The target is an acetyltransferase from Enterobacterales.

Target sequence: MKVTITQADPFSSESQALVEKLSAELAVITGDNGKSHFNAEEIARERSLWLLARDDAGNAVGCAALRPLSTNVAEVKRMYSDRSVSGVGAALLAYLESRAKSMGYSEIRLSTRVVNQRAVAFYRRYDYAQTENYGPYCGREESICFSKKL

Starting minibinder sequence: MDIVTYEVMVLIVDEDGNSLTLTKRIEVSDDGVTIESRVRGRGSEEDLADAQAIASRKAAEAIEAGYAELERRRRERAAQ

Predicted structure:
Amino acid sequence: MKVTITQADPFSSESQALVEKLSAELAVITGDNGKSHFNAEEIARERSLWLLARDDAGNAVGCAALRPLSTNVAEVKRMYSDRSVSGVGAALLAYLESRAKSMGYSEIRLSTRVVNQRAVAFYRRYDYAQTENYGPYCGREESICFSKKL
Amino acid sequence: MDIVTYEVMVLIVDEDGNSLTLTKRIEVSDDGVTIESRVRGRGSEEDLADAQAIASRKAAEAIEAGYAELERRRRERAAQ
């Protein structure tokens, strides 16, 4: 497996197409309409990243975003990897953790749905621990939040 | 273009003497990071997943070190 991770334009059509694939996958898993809107402006702010992962052929096979939650805490959003390409999620996460640390963050947080057991197992395997639901996830039993100290 | 390269290798040996080696070659450049992984030997899906997690921790360290080295090189050129 070979994957290349680059910072990319969140407003590009390629980026938006991957976000739509994520929304569609989540809709199948959660039963929601999958119409949650990607806000590229939130990712264009300071201390933020938008990433694409590409295979050998140059096809975009994954994406992820990093944005500030506070001065010391970053949030990972829109994590998606094509299941047909092994290790893309791990590569994106390694990149995000390294860049978050160099940007001055000491902690990463993220949220997924409890029913998305593949994502839950993934984050636990990469040393994320469940934490209290935060922000828009407060009081939402369908959401599970994770954190990792950098 | 400057590229800083690292290799990470994780070897897992089970109770039966089977071994699994995961190698990652990590190339860090201003344009991004390339990660190439190879698996050799035999192991369970769980052993492969464990090897990936260990290698990922080391990959994050390598990426950080790579960007620090690229920054050092840029500063050195600007001072010439």

All structures and binding changes described here are computed predictions, not laboratory measurements.

What does I35V + E36D + E46D + Q52S do to the starting design? On the binder's third strand, Ile35 pairs backbones with target Val3 and touches Ala91, while Glu36 rests against target Lys2. On its helix, Glu46 and Gln52 only graze target Arg125 and Tyr126, respectively.

Predicted binding is about the same, so the starting design remains the current lead. Both shortened strand residues keep their contacts, which may explain the tolerance. Binder Ser52 still skims the target, and Asp46 has no lasting contact.

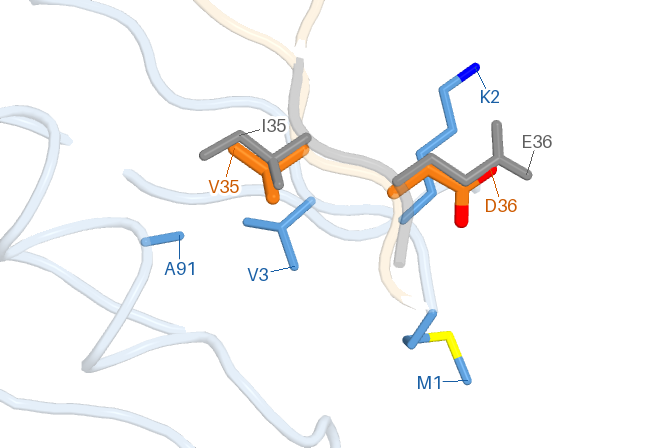
I35V + E36D beside target Lys2, Val3 and Ala91, with old side chains gray, new ones orange and target residues blue. Throughout, dashed lines are the polar contacts of just the one model drawn; only those that persist from model to model count as bonds in the text.

How does V33A + E46L + A53G + Y67D fare? Binder Val33 pairs backbones with target Ile5 and touches Tyr95. Binder Glu46 grazes target Arg125, Ala53 meets target Arg125 and Tyr126, and Tyr67 lies against target Tyr95 and Arg99, hydrogen-bonding to the former.

It underperforms in silico. Binder Asp67 gains a hydrogen bond to target Ser98 and a salt bridge to Arg99, but positions 33 and 67 stop packing against target Tyr95, and the helix loses its hold on target Arg125. Those losses probably outweigh the gains, though no single swap can be blamed.

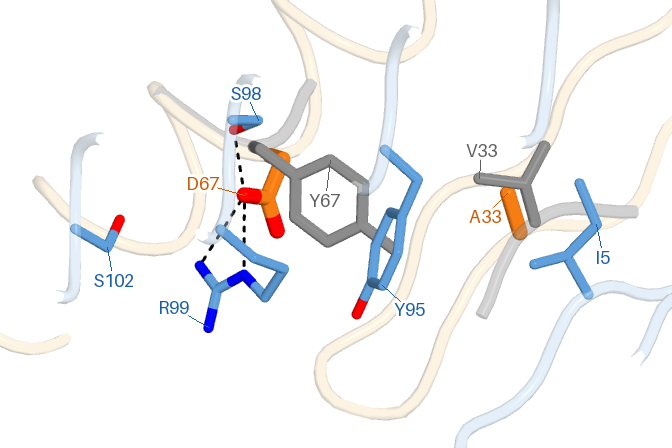
Y67D + V33A near target Ile5, Tyr95, Ser98 and Arg99, with the old binder laid onto the new pose.

What follows from A59S, at a binder helix position that just brushes target Ala94?

The calculation has no real preference. Serine makes the same marginal contact, suggesting that a small side chain here contributes little either way.

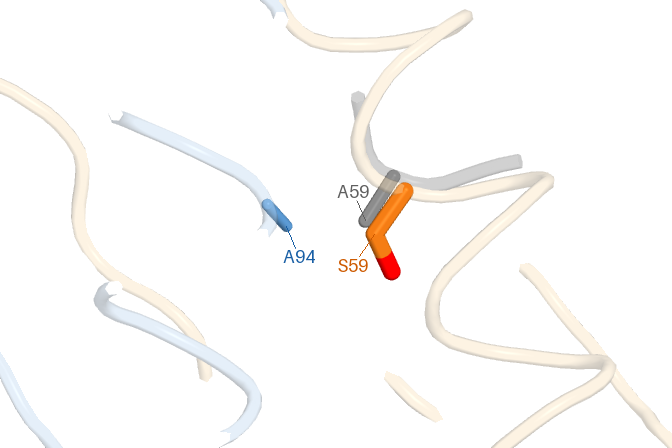
A59S next to target Ala94.

What about S37F + D50Q + S56V + I63W? Binder Ser37 pairs backbones with target Met1, Asp50 forms a salt bridge with target Arg125, Ser56 touches target Tyr126, and Ile63 sits against target Ala94, Tyr95 and Ser98.

This variant is far less likely to bind, by the model, which finds no reliable placement for it. Tryptophan may be too bulky to lie against the target helix, but there are no trustworthy contacts to test that idea.

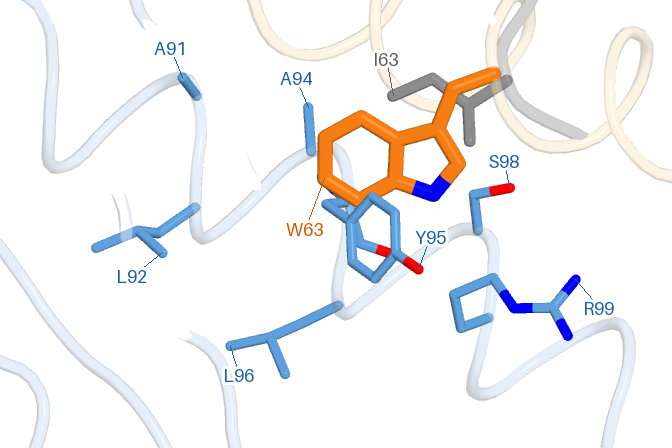
I63W laid onto the earlier pose, near target Ala94, Tyr95 and Ser98.

Does A49D matter, given that binder Ala49 rests against target Arg125?

The modelled interface is about as good as before. Aspartate keeps the packing and adds a salt bridge to that arginine. The attraction may only repay the cost of drawing two charges away from water.

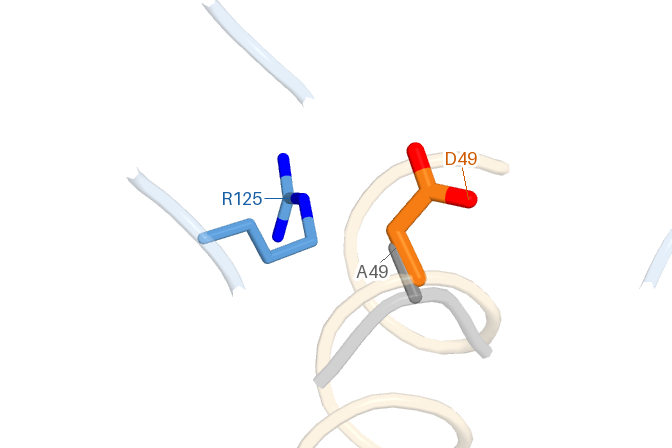
A49D facing target Arg125.

And what does A49G do, removing the methyl group that meets target Arg125?

It performs much like the current lead in silico, and the starting design stays. Glycine hydrogen-bonds to the arginine through its backbone. With alanine, aspartate and glycine all comparable, this position appears permissive.

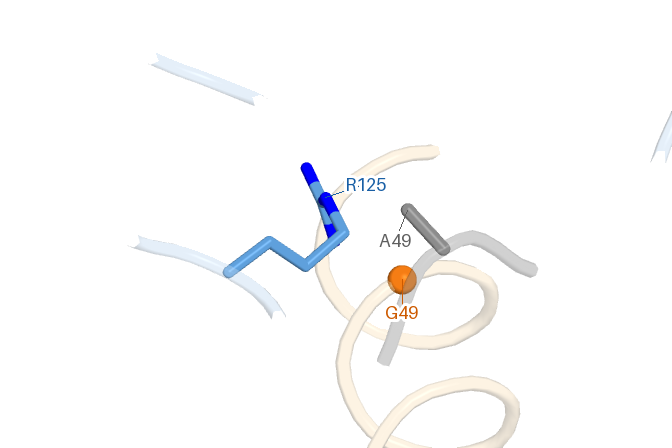
A49G facing target Arg125.

What is the effect of I35F, where binder Ile35 pairs backbones with target Val3 and its side chain meets target Ala91?

The swap is predicted to boost binding and is carried forward in the current lead. Phenylalanine preserves the backbone bond and touches target Val3, Ile5, Ala91 and Ala94, although binder Ile63 loses target Tyr95. The ring likely fills a hydrophobic space between the target's strand and helix that isoleucine and valine leave partly empty.

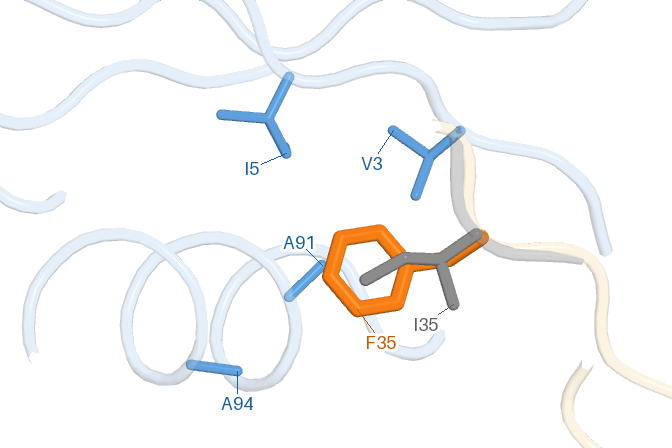
I35F among target Val3, Ile5, Ala91 and Ala94.

How does V33L + S37F + R42S + E64D compare with the current lead? Binder Val33 contacts target Ile5 and Tyr95, Ser37 pairs with target Met1, and loop residue Arg42 has no stable partner. Binder Glu64 makes a backbone bond to target Ser98 and a salt bridge to Lys101.

The modelled interface deteriorates sharply. Binder Leu33 adds packing against target Ile5, and Phe37 reaches target Ser86. However, binder Asp64 bonds only to target Ser98, and Phe35 loses target Ala94. The missing salt bridge and crowding along the strand are both plausible causes.

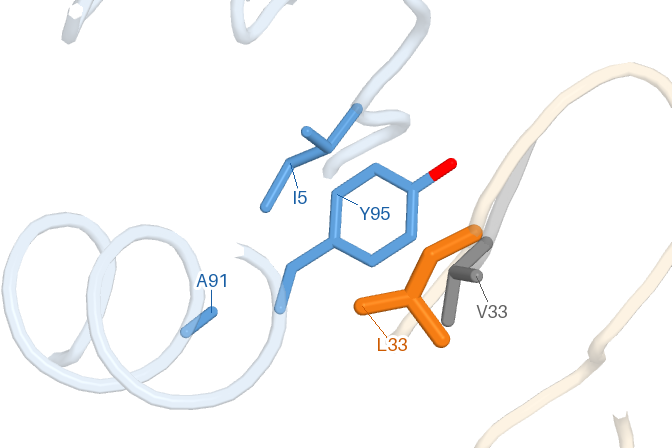
V33L near target Ile5, Ala91 and Tyr95.

What happens with S56Y, where the binder's serine touches target Tyr126?

The calculation disfavors it. Tyrosine keeps that contact, reaches target Ala90 and Ala91, and hydrogen-bonds to the backbone of target Gly87. These added contacts do not explain the decline.

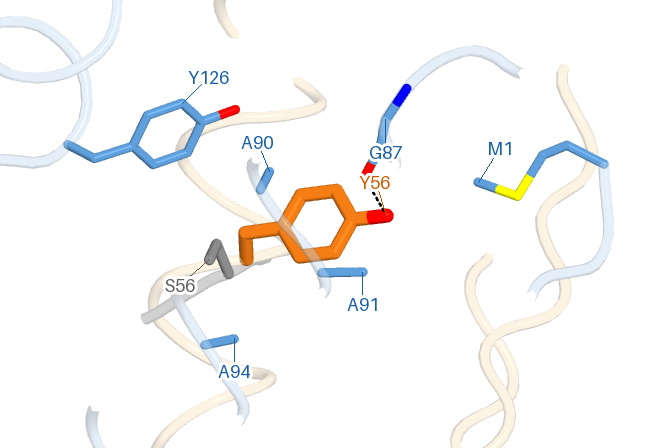
S56Y with target Gly87, Ala90, Ala91 and Tyr126.

What does F35Y bring, adding a hydroxyl to the binder ring that sits among target Val3, Ile5, Ala91 and Ala94?

It is predicted to diminish binding. Tyrosine hydrogen-bonds to the backbone of target Ala91 but leaves Ala94, and binder Glu36 loses target Lys2. Burying a polar group in this oily space probably costs more than the bond returns.

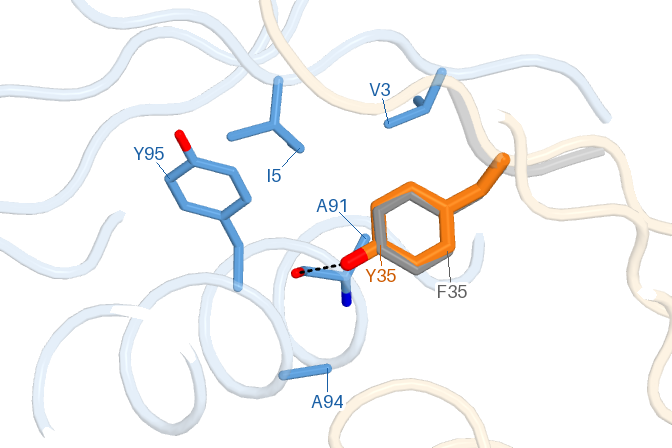
F35Y among target Val3, Ile5, Ala91 and Ala94.

How does I63F turn out, with binder Ile63 now resting on target Ala94 and Ser98?

It underperforms badly in silico. The ring keeps both contacts and adds target Tyr95, but binder Ser37 and Glu64 lose their backbone bonds to target Met1 and Ser98, and binder Phe35 leaves target Ala94. The extra bulk seems to lever other parts of the interface out of position.

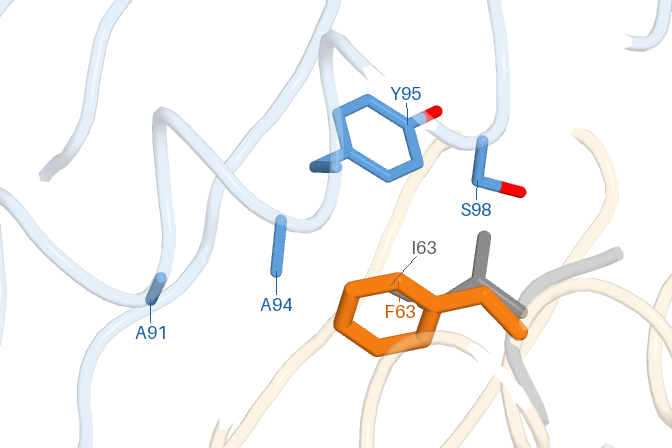
I63F against target Ala94, Tyr95 and Ser98.

What comes of A53E, where the binder's alanine lies against target Tyr126?

By the model, binding becomes much less likely. Glutamate touches target Arg125 and Tyr126 but brings its negative charge close to target Asp127, and binder Phe35 loses target Ala94. Repulsion between the two acids is the likeliest reason, despite the neighboring arginine.

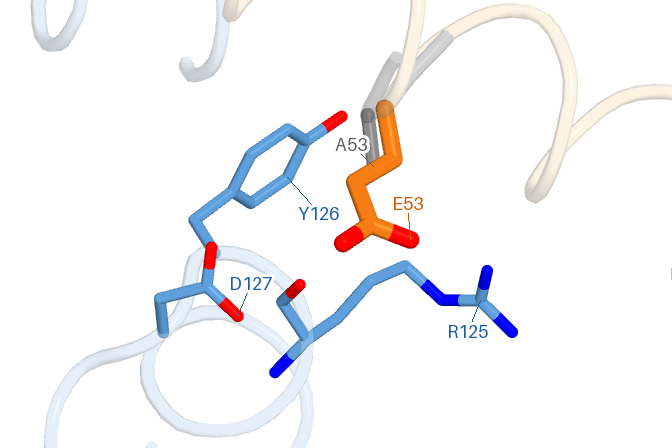
A53E beside target Arg125, Tyr126 and Asp127.

What does Q52R + S56Y + A60L + Y67I do along the binder helix? Its Gln52 grazes target Tyr126, which its Ser56 also touches. Binder Ala60 meets target Ala94, and Tyr67 lies against target Tyr95 and Arg99, with a hydrogen bond to the former.

The modelled interface improves, and all four swaps join Phe35 in the current lead. Binder Tyr56 now lies across target Ala90, Leu93, Ala94, Glu97 and Tyr126, hydrogen-bonding to Glu97. Binder Leu60 covers target Ala94 and Glu97 and makes a backbone bond to Ser98. Binder Arg52 bonds to target Ser86, and Ile67 meets target Ser98 and Arg99. Some packing by binder Phe35, Ala49 and Ala53 is lost. Since S56Y alone is disfavored, its companions may let the ring settle differently, though this trial cannot assign credit.

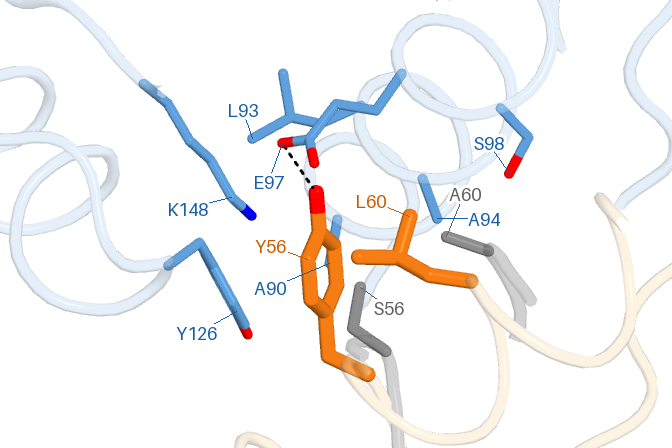
S56Y + A60L with target Ala90, Leu93, Ala94, Glu97, Ser98 and Tyr126.

Where does G32L + V33S + T34W + I67Q leave the design? Binder Gly32 skims target Ile5, Thr6 and Tyr95, while Val33 pairs with target Ile5 and touches Tyr95. Binder Thr34 meets target Lys2 and hydrogen-bonds to Thr4, and binder Ile67 rests on target Ser98 and Arg99.

The calculation strongly disfavors it and yields no dependable complex. Changing three consecutive strand residues may disrupt pairing with the target's strand, but that remains a guess.

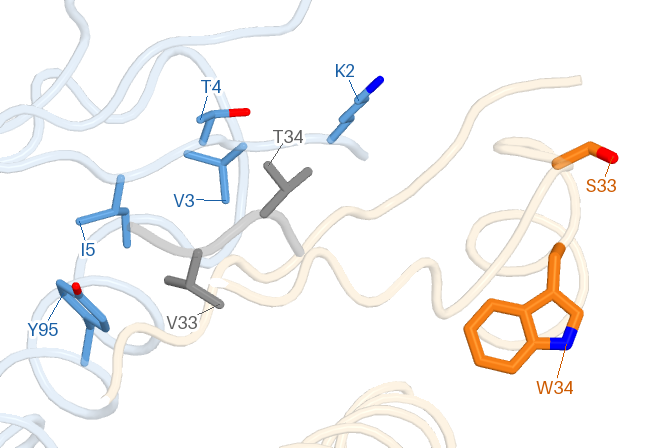
T34W + V33S laid onto the earlier pose, near target Lys2, Thr4, Ile5 and Tyr95.

What results from F35I + S37Q + Y56S + L60P? Binder Phe35 touches target Val3, Ile5 and Ala91, and Ser37 pairs with target Met1. Binder Tyr56 and Leu60 cover the target helix around Ala94 and Glu97.

Predicted binding diminishes greatly. The strand's backbone bonds survive and binder Gln37 rests on target Met1, but Ile35 packs only against target Ala91. Binder Ser56 loses steady contact, and Pro60 retains just a backbone bond to target Ser98. Lost hydrophobic coverage is the likely cause, and proline may also strain the binder helix.

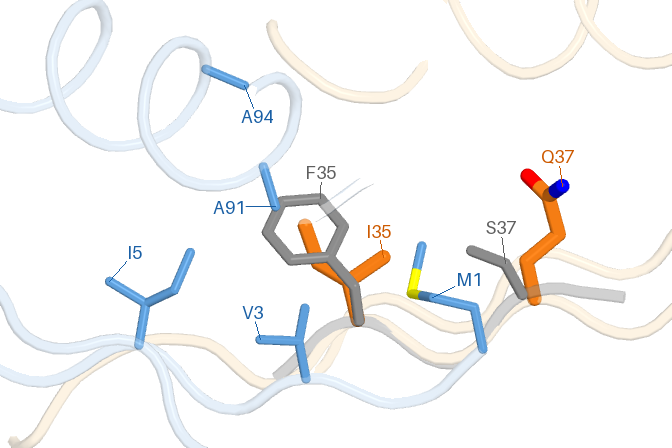
F35I + S37Q near target Met1, Val3, Ile5 and Ala91.

How does L60Q perform, where binder Leu60 covers target Ala94 and Glu97 and makes a backbone bond to Ser98?

The variant is less likely to bind, by the model. Glutamine keeps the backbone bond and hydrogen-bonds to target Glu97, yet it leaves Ala94, and binder Tyr56 stops packing against that glutamate. A nonpolar side chain seems better suited to covering the target's alanine and supporting the nearby ring.

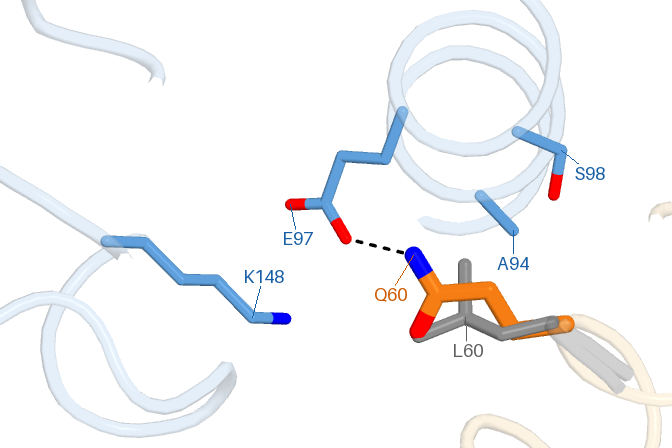
L60Q beside target Ala94, Glu97 and Ser98.

What about E15D + F35I + Y56S + L60A? Binder Glu15 sits in a loop with no lasting target contact. Binder Phe35 meets target Val3, Ile5 and Ala91, while Tyr56 and Leu60 share the surface around target Ala94 and Glu97.

In silico, it underperforms by a wide margin. Binder Asp15 stays uninvolved, Ile35 packs only against target Ala91, Ser56 and Ala60 hardly reach the target, and Ile63 loses target Ala94. No proline is involved here, so the three larger side chains appear important as a group.

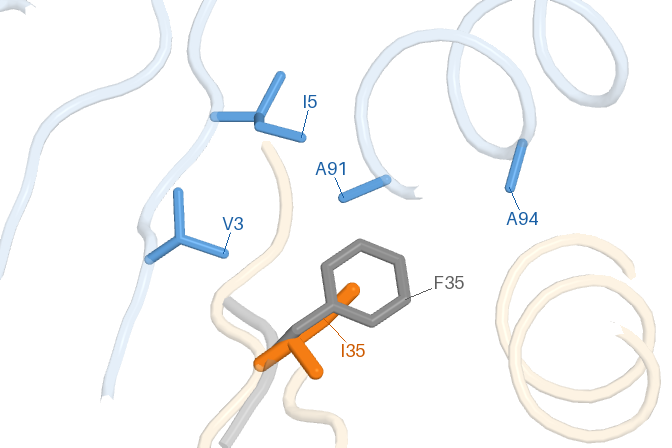
F35I among target Val3, Ile5, Ala91 and Ala94.

How does F35I + S37E + I54T + L60P fare? Binder Phe35 spans target Val3, Ile5 and Ala91, Ser37 pairs with target Met1, Ile54 has no regular target partner, and Leu60 contacts target Ala94, Glu97 and Ser98.

The modelled interface deteriorates severely. Binder Glu37 rests on target Met1, but Ile35 again packs only against target Ala91. Binder Pro60 keeps its packing without the backbone bond, and Ile67 leaves target Ser98 and Arg99. A helix distorted by proline could be compounding the loss of the ring.

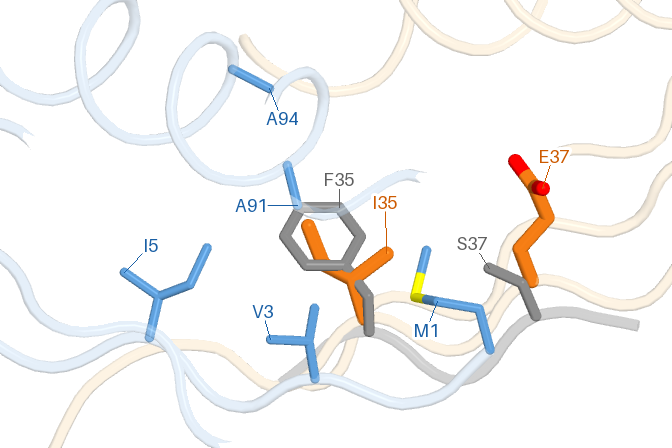
F35I + S37E near target Met1, Val3, Ile5 and Ala91.

What does V33F do, where binder Val33 pairs backbones with target Ile5 and nestles against both Ile5 and Tyr95?

It is predicted to diminish binding steeply. The new ring keeps those contacts and reaches target Ala91, but binder Phe35 loses target Ile5, and Tyr56 stops packing against target Glu97. The two phenylalanines probably compete for the same space.

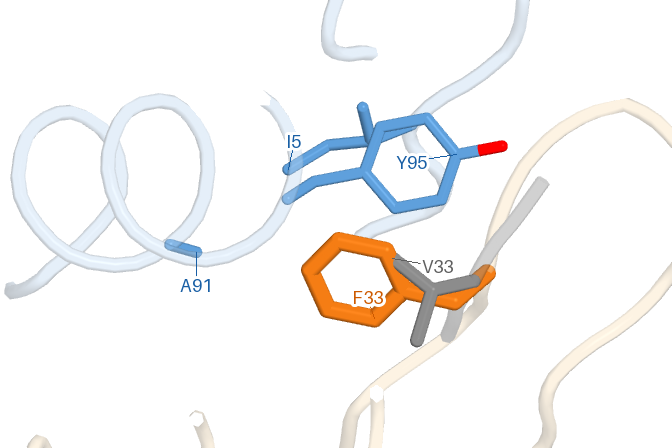
V33F among target Ile5, Ala91 and Tyr95.

The best design overall, by the calculation, carries I35F + Q52R + S56Y + A60L + Y67I.

Final sequence: MDIVTYEVMVLIVDEDGNSLTLTKRIEVSDDGVTFESRVRGRGSEEDLADARAIAYRKALEAIEAGIAELERRRRERAAQ

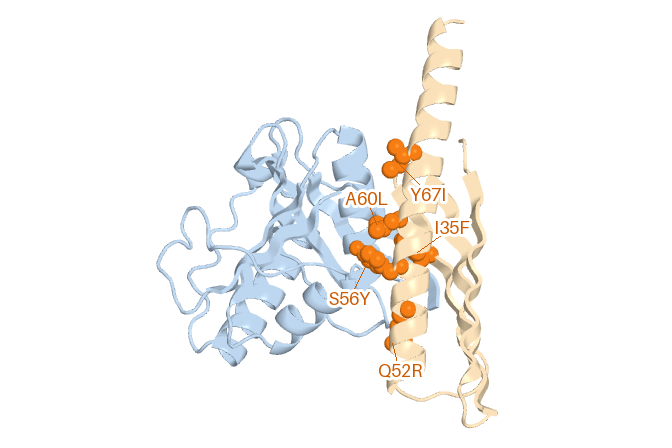
The whole final complex, with the target pale blue, the binder pale orange and side chains that differ from the start as orange spheres.

Against this target, the predictions favor a binder that pairs a strand with the target's first strand and lays a helix beside it. Binder positions 33, 35 and 37 supply backbone bonds to target Ile5, Val3 and Met1, while Thr34 bonds to target Thr4. Position 35 does best with phenylalanine, and position 33 with a compact hydrophobic residue such as valine.

On the binder helix, the favored arrangement has Tyr56 and nonpolar Leu60 over target Ala94 and Glu97, accompanied by Arg52 and Ile67; the tyrosine is disfavored when introduced alone. Position 63 suits isoleucine. Binder Arg57 and Glu64 keep salt bridges to target Asp127 and Lys101, though neither is tested in isolation.

The predictions argue against aromatic bulk at binder positions 33 and 63, a ring hydroxyl at 35, glutamate at 53, and glutamine or probably proline at 60. Extra contacts are no guarantee of better predicted binding, especially when they displace existing ones.